# Designing a minibinder against a response regulator

The target was a response regulator from a Deltaproteobacteria bacterium.

Target sequence: MTTTTAEATILVVDDDADCRTILGHLLERSGYHTRRAASGEEAVRIALAEPIDVILLDVMMPGMDGFAVCEALHQAGKRIPIILLTARDDIDVRLEGMHRGVSEFLTKPINRIELLARVRAQLHIRDLARQLERVEGNLQALGHRTAPRS

Starting binder: RNILRKFLRLLSTSNIEELAEAFEEFRKEFEEFFDENKDVDPEDRKEFEKVLDKFDDFFDDQLRRR

Structure prediction before any mutation:
Amino acid sequence: MTTTTAEATILVVDDDADCRTILGHLLERSGYHTRRAASGEEAVRIALAEPIDVILLDVMMPGMDGFAVCEALHQAGKRIPIILLTARDDIDVRLEGMHRGVSEFLTKPINRIELLARVRAQLHIRDLARQLERVEGNLQALGHRTAPRS
Amino acid sequence: RNILRKFLRLLSTSNIEELAEAFEEFRKEFEEFFDENKDVDPEDRKEFEKVLDKFDDFFDDQLRRR
Repeated sequence: MTTTTAEATILVVDDDADCRTILGHLLERSGYHTRRAASGEEAVRIALAEPIDVILLDVMMPGMDGFAVCEALHQAGKRIPIILLTARDDIDVRLEGMHRGVSEFLTKPINRIELLARVRAQLHIRDLARQLERVEGNLQALGHRTAPRS
Repeated sequence: RNILRKFLRLLSTSNIEELAEAFEEFRKEFEEFFDENKDVDPEDRKEFEKVLDKFDDFFDDQLRRR
């Protein structure tokens, strides 16, 4: 998967410096580039200013929490996949995330294999989407002579 | 085209389960499109269906792990 691993940039957002460092190191050892933010405000600033492919986002942060980050990015028109990291995996958290359009949830403590699989899955489906766009474009470029009348 | 754009907009804002459901609707609509457009080169349709099969494999794998 040429577009899913070697050059992808993952933004890690957690107010806990040890968690940020651990996750950042894990992702970098797996071949990703990382950017790190200690707050929701910093995360929004980075995501608006730089090309970010996936966001790992702690829900519970002082001030601007993870849901507020999701809202700010959606209002700014950013369509970056977000994986929420939460200490609680209950129905209220899942419903709020579905309302905010997050891609995935992971419950703390974070399983390293599961995290990497979820990041890889988000990048993989985007690569498949690019393949689909190319094939659809080829059909149009080959000059399909007729279309059904509406 | 319109159908593809709707599906692609969901990729970054929907979870895997929602995407799988949307993909099934997308696949159904494209199958109807190809059934209505028989003059499409069979090799082009085959290439398109190969990518759709990759999506099927992806969703099957993801939903099984969850």

All structures and binding effects described here were computed, and would need experiments to confirm them.

## The faces along the target's long helix

Step 1 changed the binder's leucine 8 to valine, phenylalanine 34 to tyrosine and glutamate 36 to lysine. Leu8 had rested on target Ala129 and Glu133, Phe34 had grazed target Leu139, and Glu36 had no steady contact. With these replacements, the binder was predicted to roughly match the starting design, which remained the reference, the best design so far. The shorter Val8 kept only target Glu133, suggesting that contact with target Ala129 was dispensable.

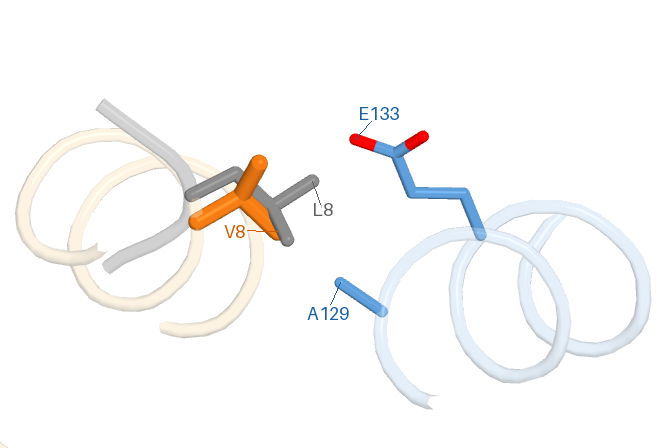
Leucine 8 to valine near target Ala129 and Glu133, with the old side chain gray, the new one orange and target residues blue. The close-ups each come from a single predicted structure, whose polar contacts are dashed; the description keeps to bonds found in a majority of the models.

Step 2 changed leucine 52 to phenylalanine, phenylalanine 55 to isoleucine and phenylalanine 59 to isoleucine. Leu52 had brushed target Leu132, Phe55 had covered target Ile125, Leu128 and Leu132, and Phe59 had met target Ile125. If these replacements went ahead, the reference was expected to remain the better binder. No reliable bound arrangement emerged, so contacts could not explain the loss.

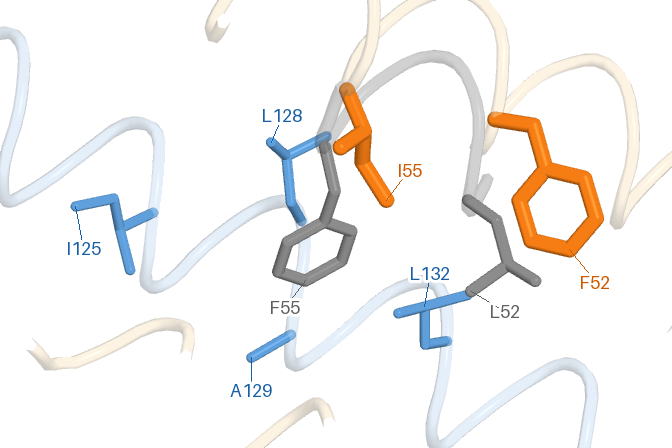
Phenylalanine 55 to isoleucine and leucine 52 to phenylalanine, near target Ile125, Leu128 and Leu132.

Step 3 changed glutamate 36 to arginine, phenylalanine 48 to tyrosine and phenylalanine 59 to arginine. Phe48 had spanned target Leu132, Val135, Glu136 and Leu139, while Phe59 lay against target Ile125. The variant was predicted to bind far worse. It could not be placed confidently, perhaps because a hydroxyl or a charge was costly to bury against these largely hydrophobic patches.

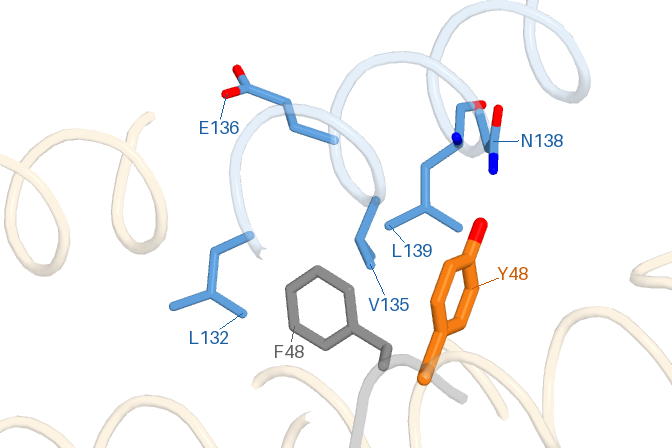
Phenylalanine 48 to tyrosine, near target Leu132, Val135, Glu136 and Leu139.

Step 4 changed lysine 54 to valine and phenylalanine 58 to isoleucine. Lys54 had lain along target Leu128 and hydrogen-bonded to target Gln131, while Phe58 sat among target Ala121, His124, Ile125 and Leu128. With both in place, modelled binding fell far below the reference. The complex was uncertain, but these beta-branched residues may have lacked reach or weakened the binder's third helix.

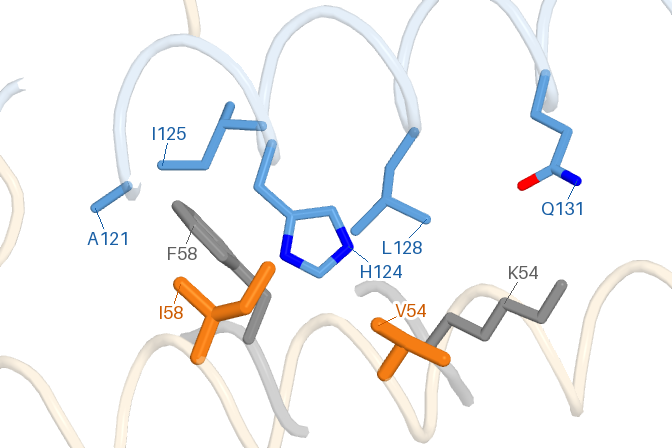
Phenylalanine 58 to isoleucine and lysine 54 to valine, near target His124, Ile125, Leu128 and Gln131.

## The first helix and its neighbours

Step 5 changed arginine 9 to aspartate, threonine 13 to valine and glutamate 49 to tyrosine. Arg9 had faced the similarly positive target Arg79, Thr13 had skimmed the target loop from Gly101 to Ser103, and Glu49 had no lasting contact. If adopted, these replacements were predicted to outperform the reference by a wide margin, and the variant took its place. The binder shifted, Asp9 formed a salt bridge with target Arg79, and Val13 settled on target Gly101, while Tyr49 stayed free. Turning repulsion into attraction plausibly helped, though it was not tested alone.

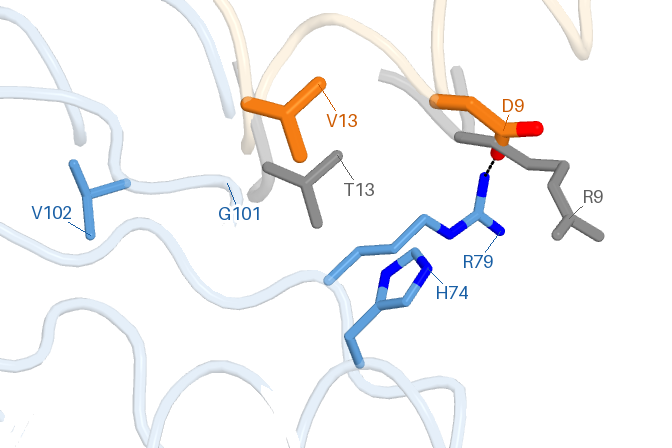
Threonine 13 to valine and arginine 9 to aspartate, near target Arg79 and Gly101.

Step 6 changed arginine 5 to glutamate, leucine 11 to tyrosine and valine 40 to serine. Arg5 had no steady partner, Leu11 had touched target Ile125 and Ala129, and Val40 had met target His144. This variant's computed binding was far worse. Tyr11 added target Arg126, and Ser40 lost its contact. The larger ring may have fitted poorly despite touching more.

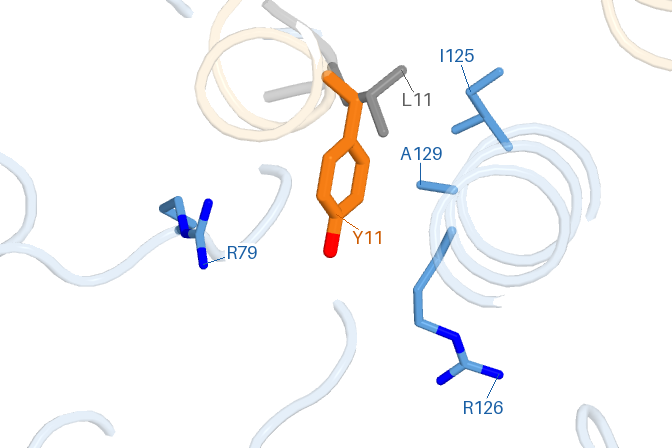
Leucine 11 to tyrosine, near target Ile125, Arg126 and Ala129.

Step 7 changed arginine 1 to serine and phenylalanine 33 to methionine. Arg1 had made no stable contact, and Phe33 had leaned on target Arg145. With this pair in place, the binder was predicted to outperform the reference, and both were carried forward. Met33 left the interface, while Ser1 gained a backbone hydrogen bond with target Glu136, possibly steadying the binder's amino terminus.

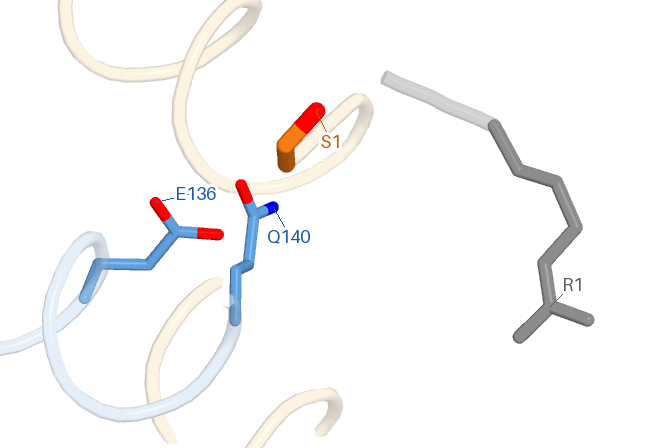
Arginine 1 to serine near target Glu136 and Gln140, with the old binder laid onto the new pose.

Step 8 changed leucine 11 to tryptophan, leucine 19 to phenylalanine and lysine 54 to threonine. Both leucines had touched target Ile125, Leu19 only faintly, and Lys54 had bonded to target Gln131. Had these gone ahead, the reference would have been much the better predicted binder. Trp11 added target Pro81, Gln122 and Arg126, and Phe19 pressed on target Ile125, but Thr54 lost the hydrogen bond. Binder Phe48 also lost contacts, hinting that added bulk disturbed packing elsewhere.

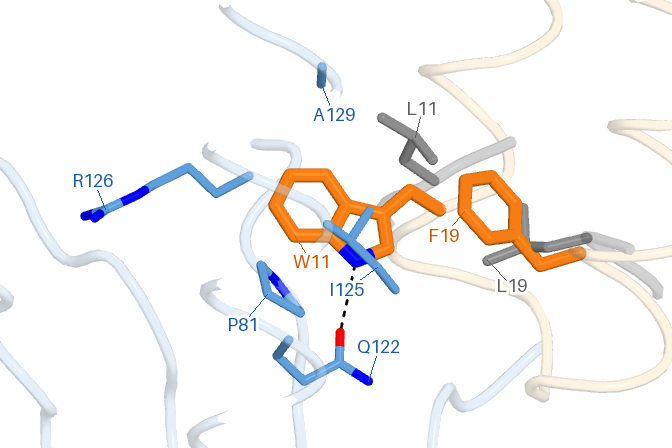
Leucine 11 to tryptophan and leucine 19 to phenylalanine, near target Pro81, Gln122 and Ile125.

Step 9 changed valine 51 to threonine, lysine 54 to alanine and phenylalanine 59 to tryptophan. Val51 had contacted target Gln131, Leu132 and Val135, Lys54 had held target Leu128 and Gln131, and Phe59 had met target Ile125. The variant was expected to bind far worse. Trp59 kept its partner, but Thr51 lost target Val135 and Ala54 only grazed target Leu128, so thinner packing along the third helix was a likely cause.

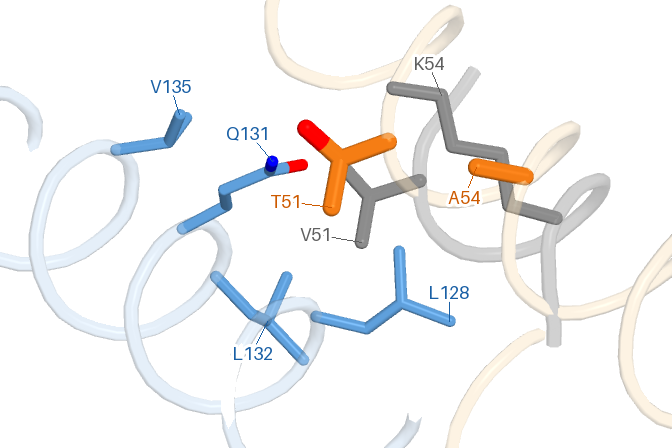
Valine 51 to threonine and lysine 54 to alanine, near target Leu128, Gln131 and Val135.

## Around target Arg79 and Glu136

Step 10 changed leucine 4 to phenylalanine, serine 12 to proline and asparagine 15 to threonine. Leu4 had rested on target Leu132, Glu133 and Glu136, Ser12 on target Arg79, and Asn15 lightly on target Ser103. With these installed, the binder surpassed the reference in predicted binding and succeeded it. Phe4 kept the same partners, Pro12 gained a backbone hydrogen bond with target Ser103, and Thr15 touched the target only lightly. A broader ring or a stiffer loop may have outweighed the loss of Ser1's bond and of contacts from binder Phe55 and Phe59 to target Ile125.

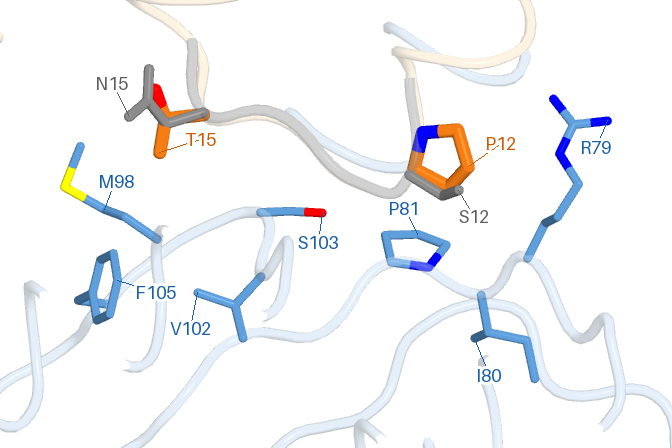
Serine 12 to proline and asparagine 15 to threonine, near target Arg79, Ser103 and Phe105.

Step 11 changed aspartate 9 to lysine, proline 12 to alanine and proline 42 to threonine. Asp9 by then only brushed target Arg79, Pro12 engaged target Arg79 and Ser103, and Pro42 had no steady partner. If these were accepted, predicted binding would fall below the reference. Contacts at these positions were unchanged and offered no explanation, though charge repulsion or a looser backbone was possible.

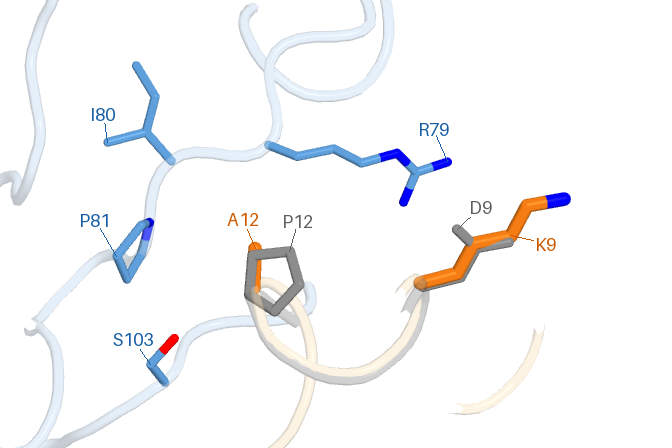
Proline 12 to alanine and aspartate 9 to lysine, near target Arg79 and Ser103.

Step 12 changed phenylalanine 4 to glutamate, aspartate 9 to glutamine and lysine 54 to leucine. Phe4 had covered target Leu132, Glu133 and Glu136, Asp9 had grazed target Arg79, and Lys54 had bonded to target Gln131. The variant was modelled to bind worse. Gln9 gained a backbone hydrogen bond with target Arg79, but Glu4 put a negative charge beside target Glu136 and Leu54 lost the hydrogen bond. Either could have cost binding.

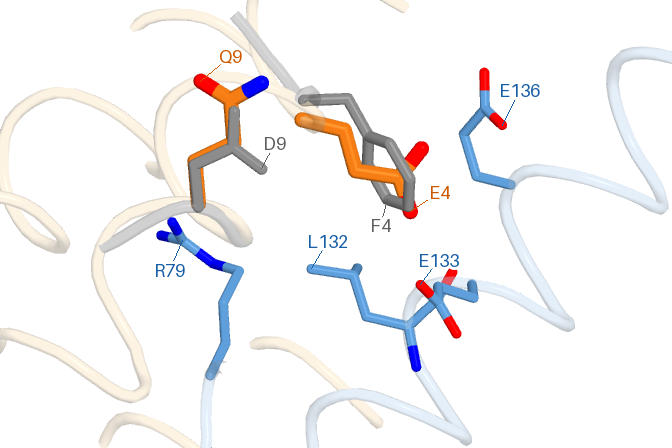
Phenylalanine 4 to glutamate and aspartate 9 to glutamine, near target Arg79, Leu132 and Glu136.

Step 13 changed phenylalanine 4 to methionine, valine 40 to aspartate and arginine 66 to methionine. Phe4 had covered that same patch, Val40 had skimmed target Leu139, and Arg66 had formed a salt bridge with target Glu104. With these in place, the binder was predicted to underperform the reference. Met4 lost target Glu133, and Asp40 and Met66 made no lasting contact, so the missing ring or salt bridge may have mattered.

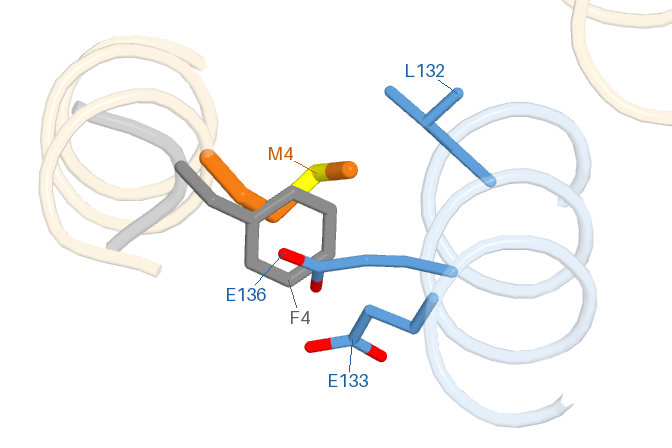
Phenylalanine 4 to methionine, near target Leu132, Glu133 and Glu136.

## The hydrophobic stripe and its edges

Step 14 changed serine 14 to tyrosine, lysine 54 to glutamine and phenylalanine 55 to leucine. Ser14 had grazed target Gly101 to Ser103, Lys54 had bonded to target Gln131, and Phe55 had bridged target Leu128 and Leu132. If these went ahead, the reference was expected to be the far better binder. Tyr14 stayed peripheral, and Gln54 and Leu55 each retained only target Leu128. Binder Phe4, Phe26 and Phe48 also lost contacts, suggesting a wider loosening.

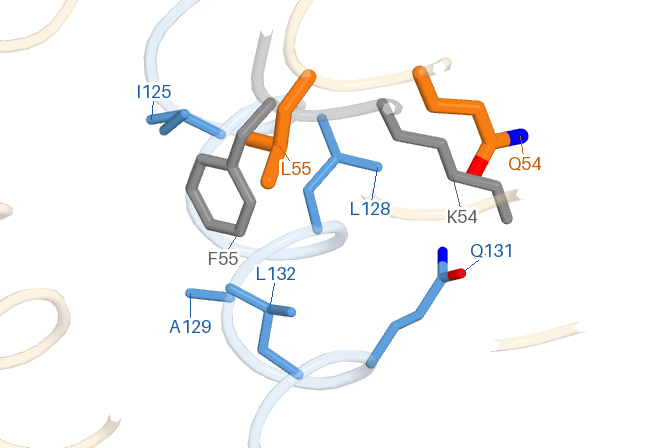
Phenylalanine 55 to leucine and lysine 54 to glutamine, near target Leu128, Gln131 and Leu132.

Step 15 changed valine 13 to threonine, aspartate 44 to valine and phenylalanine 48 to valine. Val13 had touched target Gly101, Asp44 target Leu139, and Phe48 the target patch from Leu132 to Leu139. The variant was predicted to bind about as well, and the reference stayed. Thr13 kept its contact, Val48 held only target Val135, and Val44 reached target Leu142. New contacts, including a hydrogen bond from binder Asn2 to target Glu136, may have compensated for the ring.

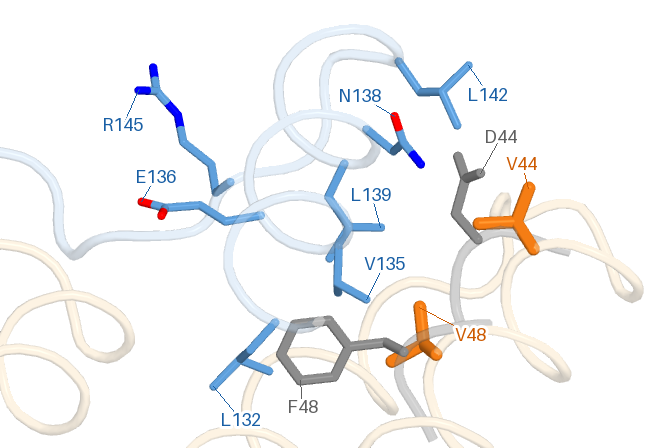
Phenylalanine 48 to valine and aspartate 44 to valine, near target Val135, Leu139 and Leu142.

Step 16 changed phenylalanine 34 to isoleucine, leucine 52 to histidine and glutamine 62 to glutamate. Phe34 had rested on target Leu139, while Leu52 and Gln62 had brushed target Leu132 and Ala121, respectively. With these replacements, computed binding fell far short of the reference. Ile34 made lighter contact, His52 stayed marginal, and Glu62 pressed on target Ala121. Weaker packing or added polarity beside hydrophobic surface could have been responsible.

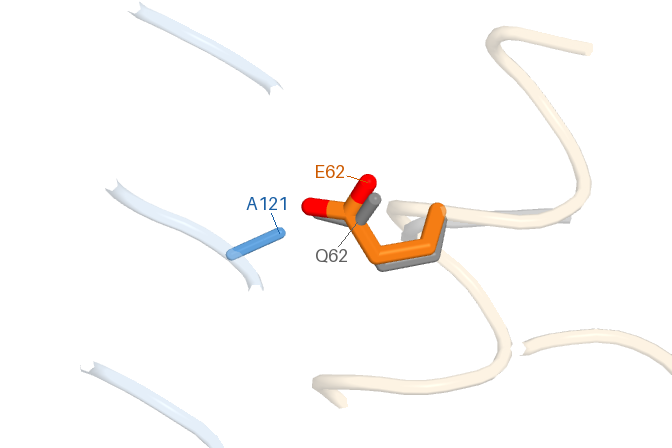
Glutamine 62 to glutamate, near target Ala121.

Step 17 changed phenylalanine 7 to isoleucine and phenylalanine 58 to tryptophan. Phe7 had met target Leu132, and Phe58 had nestled among target Ala121, His124, Ile125 and Leu128. Were both adopted, the reference would be much the stronger binder by prediction. No dependable complex emerged. Together with step 4, this hinted that position 58 suited phenylalanine's shape, although neither step isolated it.

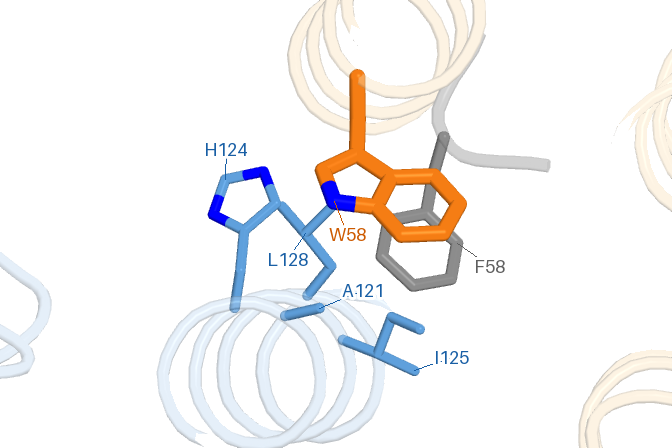
Phenylalanine 58 to tryptophan, near target Ala121, His124, Ile125 and Leu128.

Step 18 changed phenylalanine 7 to methionine, aspartate 9 to serine and proline 12 to alanine. Phe7 had touched target Leu132, Asp9 had skimmed target Arg79, and Pro12 had engaged target Arg79 and Ser103. The variant was predicted to bind far worse. Those contacts survived and Ala12 added target Pro81, although binder Phe26 lost target Leu132. Such modest changes did not explain the size of the drop.

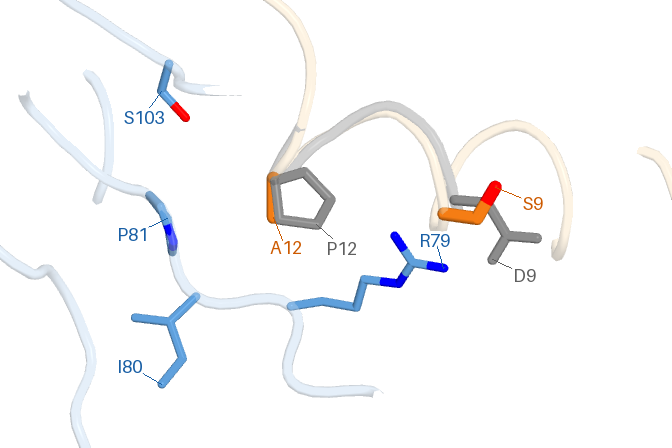
Proline 12 to alanine and aspartate 9 to serine, near target Arg79, Pro81 and Ser103.

## The whole interface

The best design combined the replacements from steps 5, 7 and 10. Its interface was modelled with confidence, and it was predicted to bind far better than the starting binder.

Final binder: SNIFRKFLDLLPVSTIEELAEAFEEFRKEFEEMFDENKDVDPEDRKEFYKVLDKFDDFFDDQLRRR

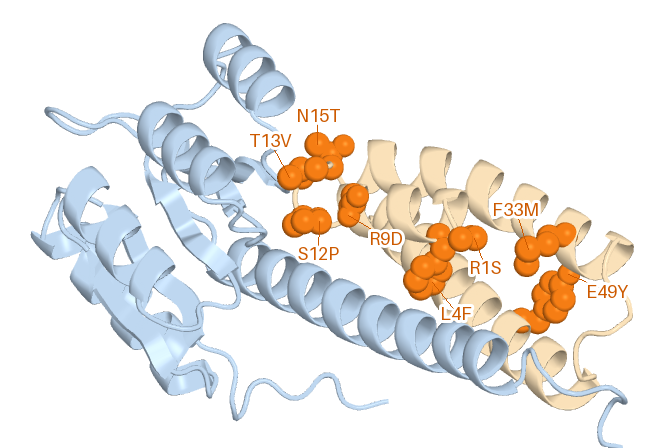
The final complex, with the target pale blue, the binder pale orange and side chains that differ from the start as orange spheres.

The predictions favored a hydrophobic face against the target's stripe of Ile125, Leu128, Leu132, Val135 and Leu139. On the binder, that meant phenylalanines at 4, 7, 26, 34, 55 and 58, with the smaller Leu11 and Val51. Phe48 also made broad contact, though valine was tolerated there in one combination. At the edges, they favored binder Lys54 bonding to target Gln131, binder Arg66 pairing with target Glu104, binder Asp9 near target Arg79, and binder Pro12 beside target Ser103.

Because replacements always came in groups, preferences at single positions remained inferences. Within that limit, the predictions favored avoiding large aromatics at binder position 11, like charges facing target Arg79 or Glu136, added polarity along the hydrophobic face, and any of the tested replacements for binder Lys54, Phe55, Phe58 or Phe59.